Q: What surface does the binder cover on this target, a PEGA domain-containing protein from Planctomycetaceae?

Target sequence: MGFARCEINVTTPGKIAFRLNSIAGLEVRIDGIPVELAAEFSSTLDAGLHMITVTIDSAKRTDPLQLELLDLAAGGNAELVNR

Starting minibinder: GYIDLYFKGSKPLPAYFRNSKDKDKDNGWEEMPVVVDFDGDEELTELVIKLFSSKTEEERKKDFEELKKAFEEWAKKNNIGEDEYVLEEYN

Folding the sequences together gives this model.
Amino acid sequence: MGFARCEINVTTPGKIAFRLNSIAGLEVRIDGIPVELAAEFSSTLDAGLHMITVTIDSAKRTDPLQLELLDLAAGGNAELVNR
Amino acid sequence: GYIDLYFKGSKPLPAYFRNSKDKDKDNGWEEMPVVVDFDGDEELTELVIKLFSSKTEEERKKDFEELKKAFEEWAKKNNIGEDEYVLEEYN
């Protein structure tokens, strides 16, 4: 069982969206709260720091995890925090 | 990141993150180290998630100590010696 962590800073509150290369063997949480998992998923987030945790079942997944922060025309805005 | 927790000899699946604003072909992917890799029970899994969801240094340190205590007890229960894993906190 693997665990990856990503911290983002939401600079404009609103809808923040993400894309996964595949959902195999994954569970995703934002601030500890599970998301409804899909290849593209989103959450409405307040300004400030948010933690994204991905659990990875290596028995079900063989591909590296790729998580992309999307740029929505009418959503919020966030940036990756390097820590 | 905050923690190394893995069994010696394991190789975790790599993880990468990208902001789509940097979406050149083959560019912009940054490695997110898989910072924890172990075969634990549900309690340990929940403690890792709690640690990763911490928002302050004080919260992170408290959650790390809770995870450390639970993992060490689990390891003893399963006859796993301290020389078989790495468990370390980083700044």

A: Mostly strands. The binder's second strand pairs with target L65 to L69, its third runs along target M1 to R5, and its helix lies over target F3, R29 and T55. Nothing here is measured: the structures and every effect on binding are computed.

Q: What happens when the binder takes F17M + D37P + T45K?

A: F17 rests against target C6, L67, L69 and L80, D37 grazes target M1 and G2, and T45 touches target F3. Predicted affinity increases, and this becomes the running best. M17 keeps only L80, P37 stays peripheral, and K45 reaches target M1, F3 and T55 and forms a salt bridge with E27. That bridge may outweigh the like charge of nearby target R29, though no mutation is isolated.

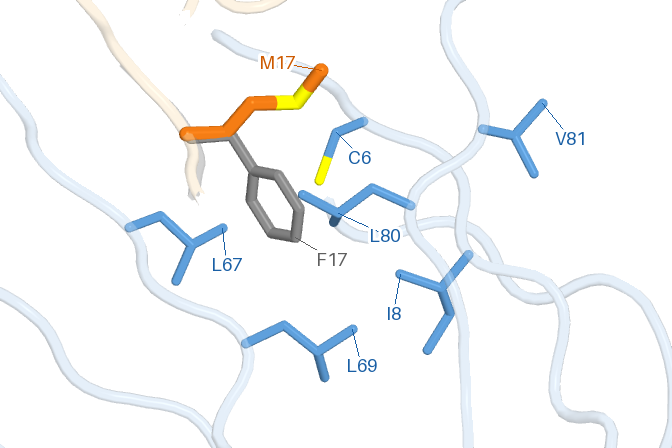
F17M near target C6, L67, L69 and L80, with the old side chain gray, the new one orange and the target blue. Here and below, any dashes link polar atoms that lie close in one sampled model; the discussion ignores those that don't recur across predictions.

Q: And P33E?

A: This loop proline touches target R83. Predicted binding is weaker. E33 gains a salt bridge and backbone hydrogen bonding with target R5, but binder V34 loses its backbone bond to R5, so the new pairing may disturb the old.

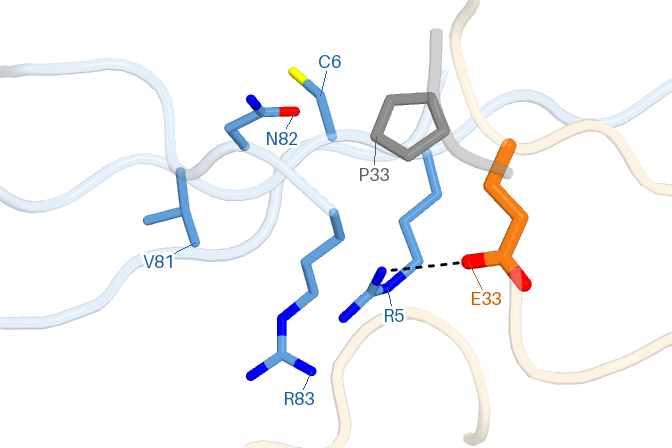
P33E beside target R5 and R83.

Q: What about R18F + W29S?

A: R18 pairs its backbone with target L67 and L69 and forms a salt bridge with E68, while W29 covers target Q66 to E68. Predicted affinity is far lower. F18 keeps the backbone bonds but has no charge, and S29 has no steady contact. Either loss could be responsible.

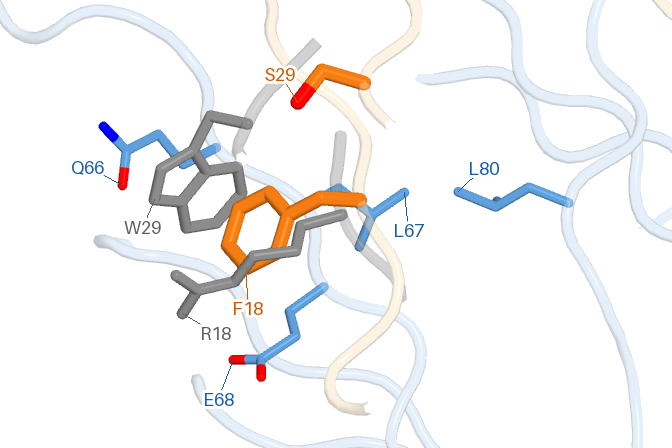
R18F + W29S by target Q66, L67 and E68.

Q: How does the helix take K45V + V48I?

A: Both residues touch target F3, and K45 also reaches target M1, T55 and E27. The pair is expected to reduce affinity. V45 and I48 contact only F3, so the missing salt bridge and shorter reach at 45 are plausible causes.

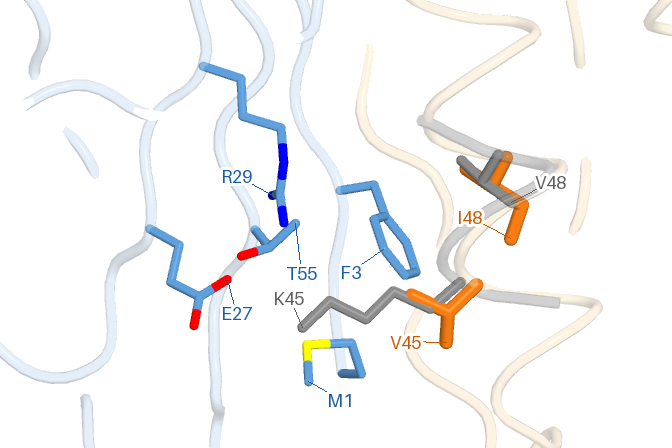
K45V + V48I near target F3, E27 and T55.

Q: What does F38M do?

A: F38 lies against target F3 and bonds to the backbone of target M1. Predicted affinity decreases. M38 merely brushes M1, suggesting that the aromatic ring helps anchor this end of the strand.

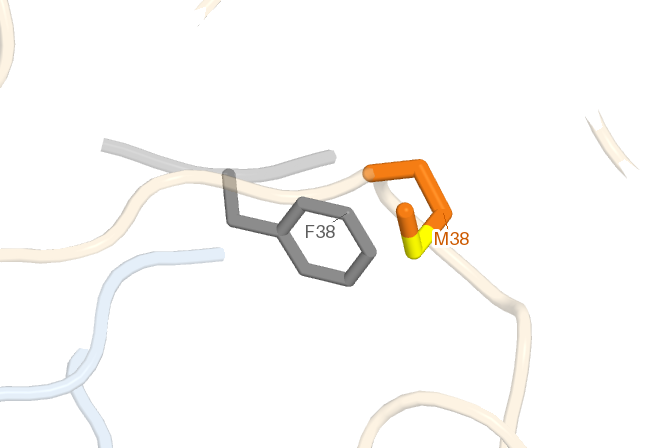
F38M, with the old binder laid onto the new pose and no target residue close enough to draw.

Q: Next, M32R + V34L?

A: M32 nestles against target A4, R5, C6 and L65, and V34 pairs with target R5. Together the mutations are predicted to be harmful. R32 makes only glancing contacts, while L34 trades R5 for target A4 and I56. A charge may suit methionine's largely nonpolar site poorly, but the lost pairing could matter too.

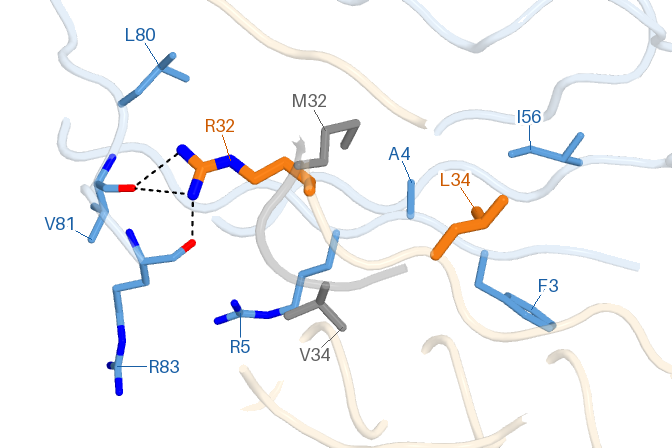
M32R + V34L near target A4, R5 and I56.

Q: How does R18K + E46G fare?

A: R18 holds the salt bridge to target E68, and E46 grazes target R29. Predicted binding weakens. K18 keeps its backbone bonds and touches E68 without the bridge, while G46 makes no steady contact. Lysine may fit less well, and glycine may loosen the helix.

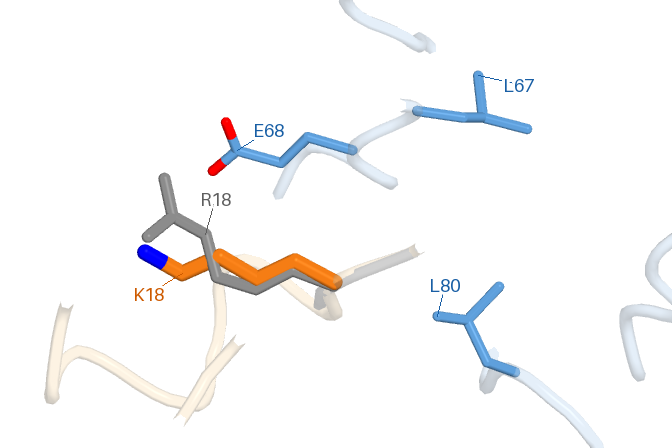
R18K beside target L67 and E68.

Q: And K45H + V48Y + K55Y?

A: K45 and V48 touch target F3, K45 pairs with target E27, and K55 engages target D31 and the backbone of L49. Predicted affinity falls sharply. The binder cannot be placed with confidence, so its new contacts are unknown. Removing the lysines' charges or crowding F3 could contribute.

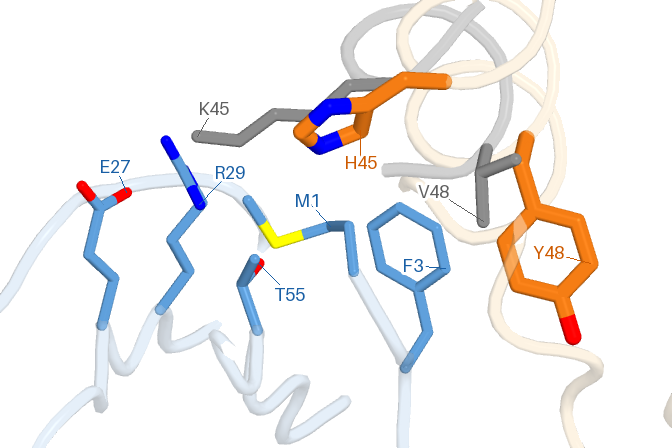
K45H + V48Y with target F3, E27 and R29.

Q: What comes of P14L + P37Y?

A: P14 touches target P64 and pairs with L65, while P37 skims target M1 and G2. Predicted affinity is higher, making this the running best. Both positions keep their contacts, while binder L13 gains target G2 and F3 and binder V35 gains target A4. Replacing prolines may let the strands settle better, though neither mutation is tested alone.

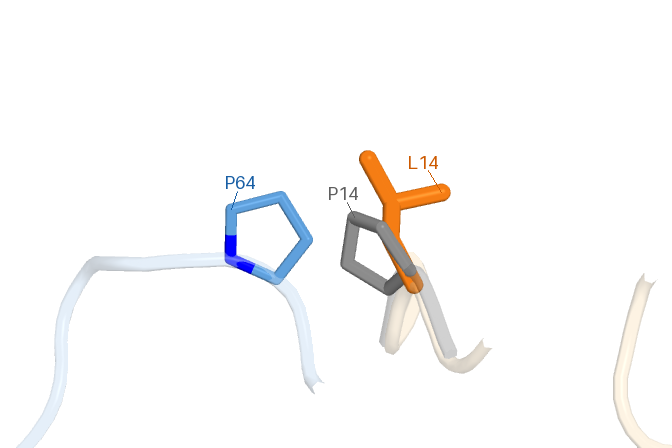
P14L beside target P64.

Q: What about G1S, at the binder's tip?

A: G1 has no steady contact with the target. The mutation is expected to enhance affinity and joins the running best. S1 has no steady contact either, so the interface does not explain the gain.

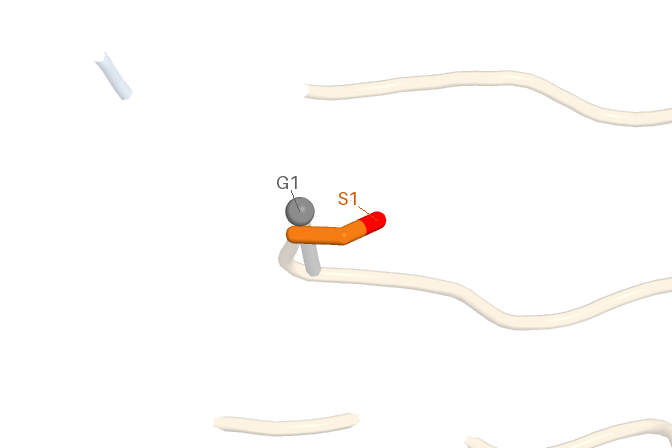
G1S, with no target residue close enough to draw.

Q: Then R18K + P33E + V36F?

A: R18 pairs with target E68, P33 touches target R83, and V36 both rests on target F3 and bonds to its backbone. Predicted binding is much weaker. K18 lacks the salt bridge, E33 again takes over V34's backbone pairing with target R5, and F36 only brushes the target. Both strands seem to suffer.

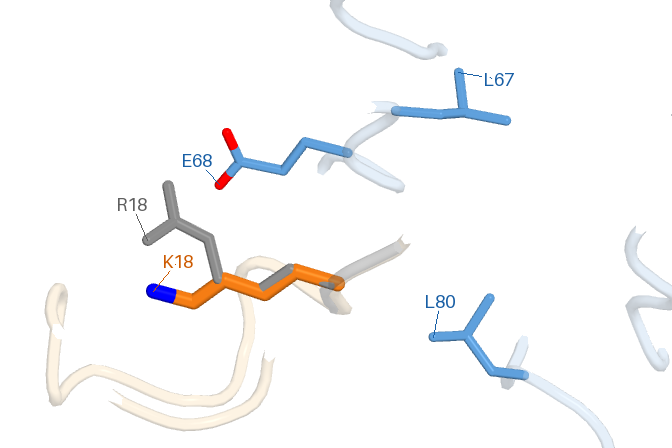
R18K near target L67, E68 and L80.

Q: How about V34Y + K45L?

A: V34 pairs with target R5, and K45 contacts target M1, F3 and E27. Predicted affinity drops steeply. Y34 preserves the R5 contacts, whereas L45 retains only F3, and binder F38 slips off F3. The lost salt bridge is again a suspect, though tyrosine's bulk may contribute.

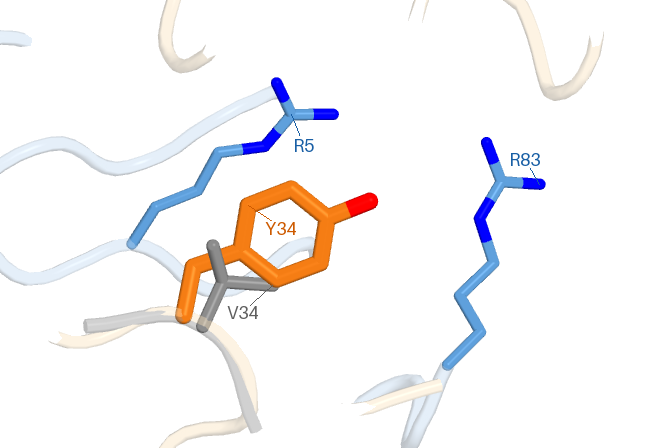
V34Y beside target R5 and R83.

Q: And V48W alone?

A: V48 sits against target F3. The mutation is predicted to be very harmful. W48 still touches F3, but backbone pairing shifts: binder P33 and V35 gain bonds while V34 loses its bond to target R5. The large ring probably pushes the neighbouring strand out of place.

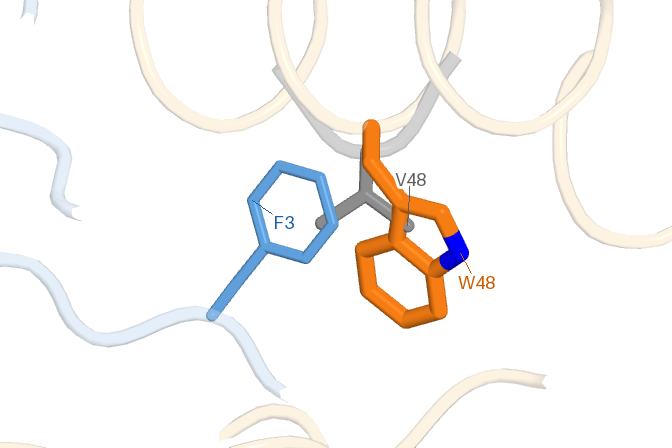
V48W against target F3.

Q: What does R18K + K45V give?

A: R18 and K45 form salt bridges with target E68 and E27, respectively. Predicted affinity is much lower. K18 still touches E68 and V45 touches target F3, but neither bridge survives. Each mutation has appeared in a milder setback, so their costs may add up.

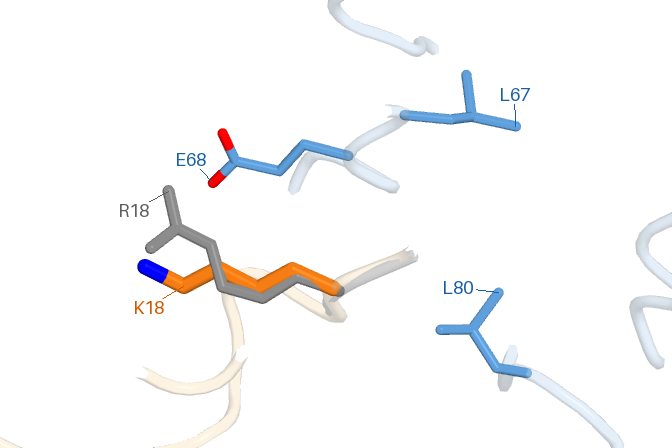
R18K with target L67, E68 and L80.

Q: What happens with Y16E?

A: Y16 lies over target P64 and Q66 and pairs with L65 and L67. Predicted affinity decreases. E16 keeps the backbone pairing and hydrogen bonds to Q66, which apparently cannot replace the ring's broad contact.

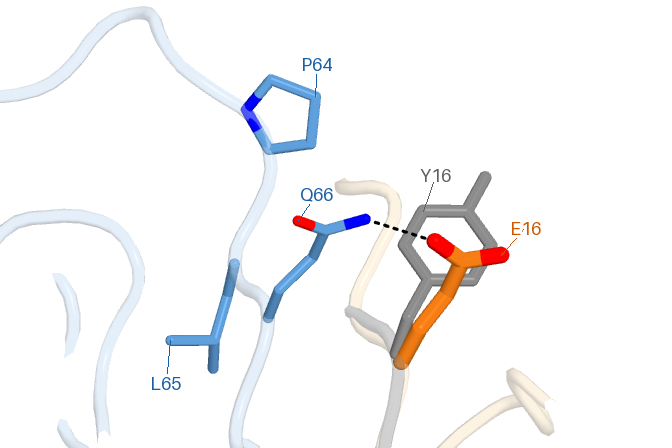
Y16E by target P64, L65 and Q66.

Q: And Y16I + M32L?

A: Y16 covers target P64 and Q66, and M32 spans target A4 to C6. Predicted binding is far weaker. I16 keeps its backbone bonds and Q66 but loses P64, while L32 touches only C6. Nonpolar character seems insufficient without the right shape and reach.

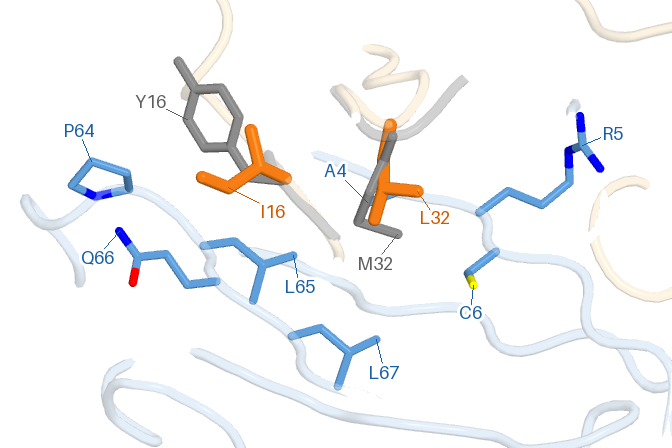
Y16I + M32L near target A4, R5, C6, P64 and Q66.

Q: How does Y2R + A15L + S20L turn out?

A: Y2 hydrogen bonds to target R5, A15 touches target L65, and S20 bonds to the backbone of target L69 and D71. The set is expected to reduce affinity greatly. R2 loses contact and L15 adds target A4. L20 keeps its backbone pairing but has no hydroxyl for serine's other bonds, one plausible cause.

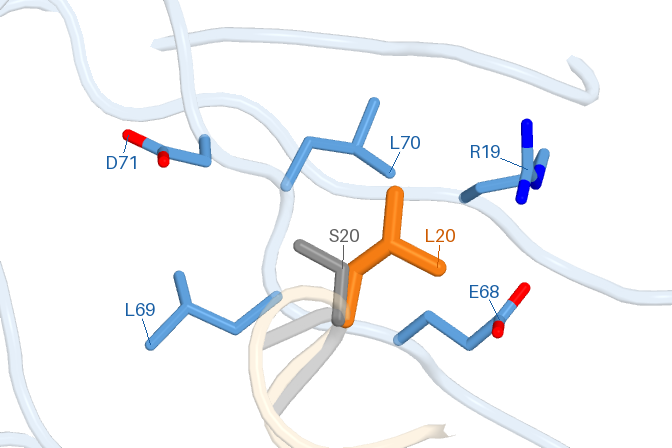
S20L beside target L69, L70 and D71.

Q: What about L14V + E30D + P33V?

A: L14 touches target P64, E30 grazes target N82, and P33 rests on target R83. Predicted affinity is substantially lower. V14 loses P64, D30 brushes R83, and V33 bonds to the backbone of target R5. That bond also accompanies P33E, hinting that proline, which lacks a backbone NH, helps preserve the favored pairing.

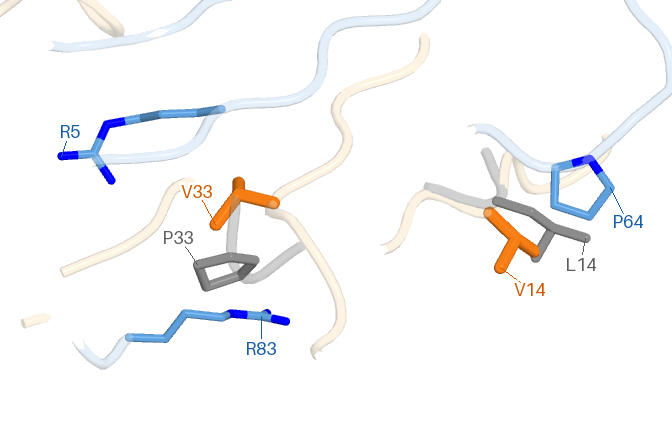
P33V and L14V with target R5, P64 and R83, the old binder laid onto the new pose.

Q: Which design is best overall?

A: The one from round 10, carrying G1S + P14L + F17M + D37Y + T45K. Its predicted binding is far stronger than the start's, and its modelled interface is confident.

Final sequence: SYIDLYFKGSKPLLAYMRNSKDKDKDNGWEEMPVVVYFDGDEELKELVIKLFSSKTEEERKKDFEELKKAFEEWAKKNNIGEDEYVLEEYN

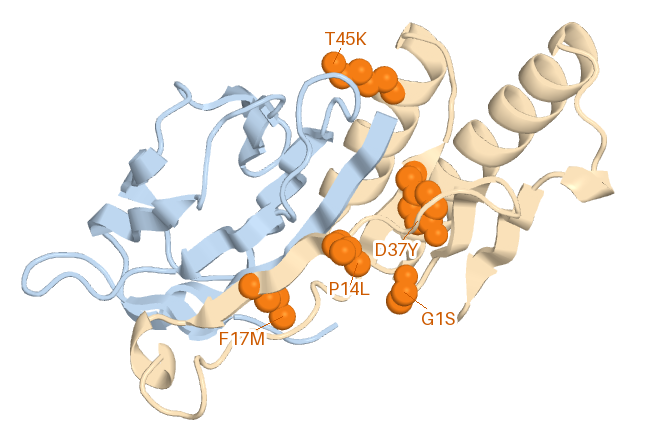
The final complex, target pale blue and binder pale orange, with side chains that differ from the start as orange spheres.

Q: So what does this target want from a binder?

A: The predictions favor backbone pairing on both sides: binder 14, 16, 18 and 20 along target L65 to L69, and binder 34, 36 and 38 along target M1 to R5. Single mutations support aromatic rings at binder 16 and 38, proline at 33, and a compact side chain at 48, against target F3.

Combined mutations suggest, less firmly, arginine at binder 18 for target E68, lysine at 45 for target E27, a long nonpolar methionine at 32 and a small hydroxyl at 20. The predictions disfavor crowding target F3, giving up those salt bridges, and adding polar contacts at the cost of existing packing or strand pairing.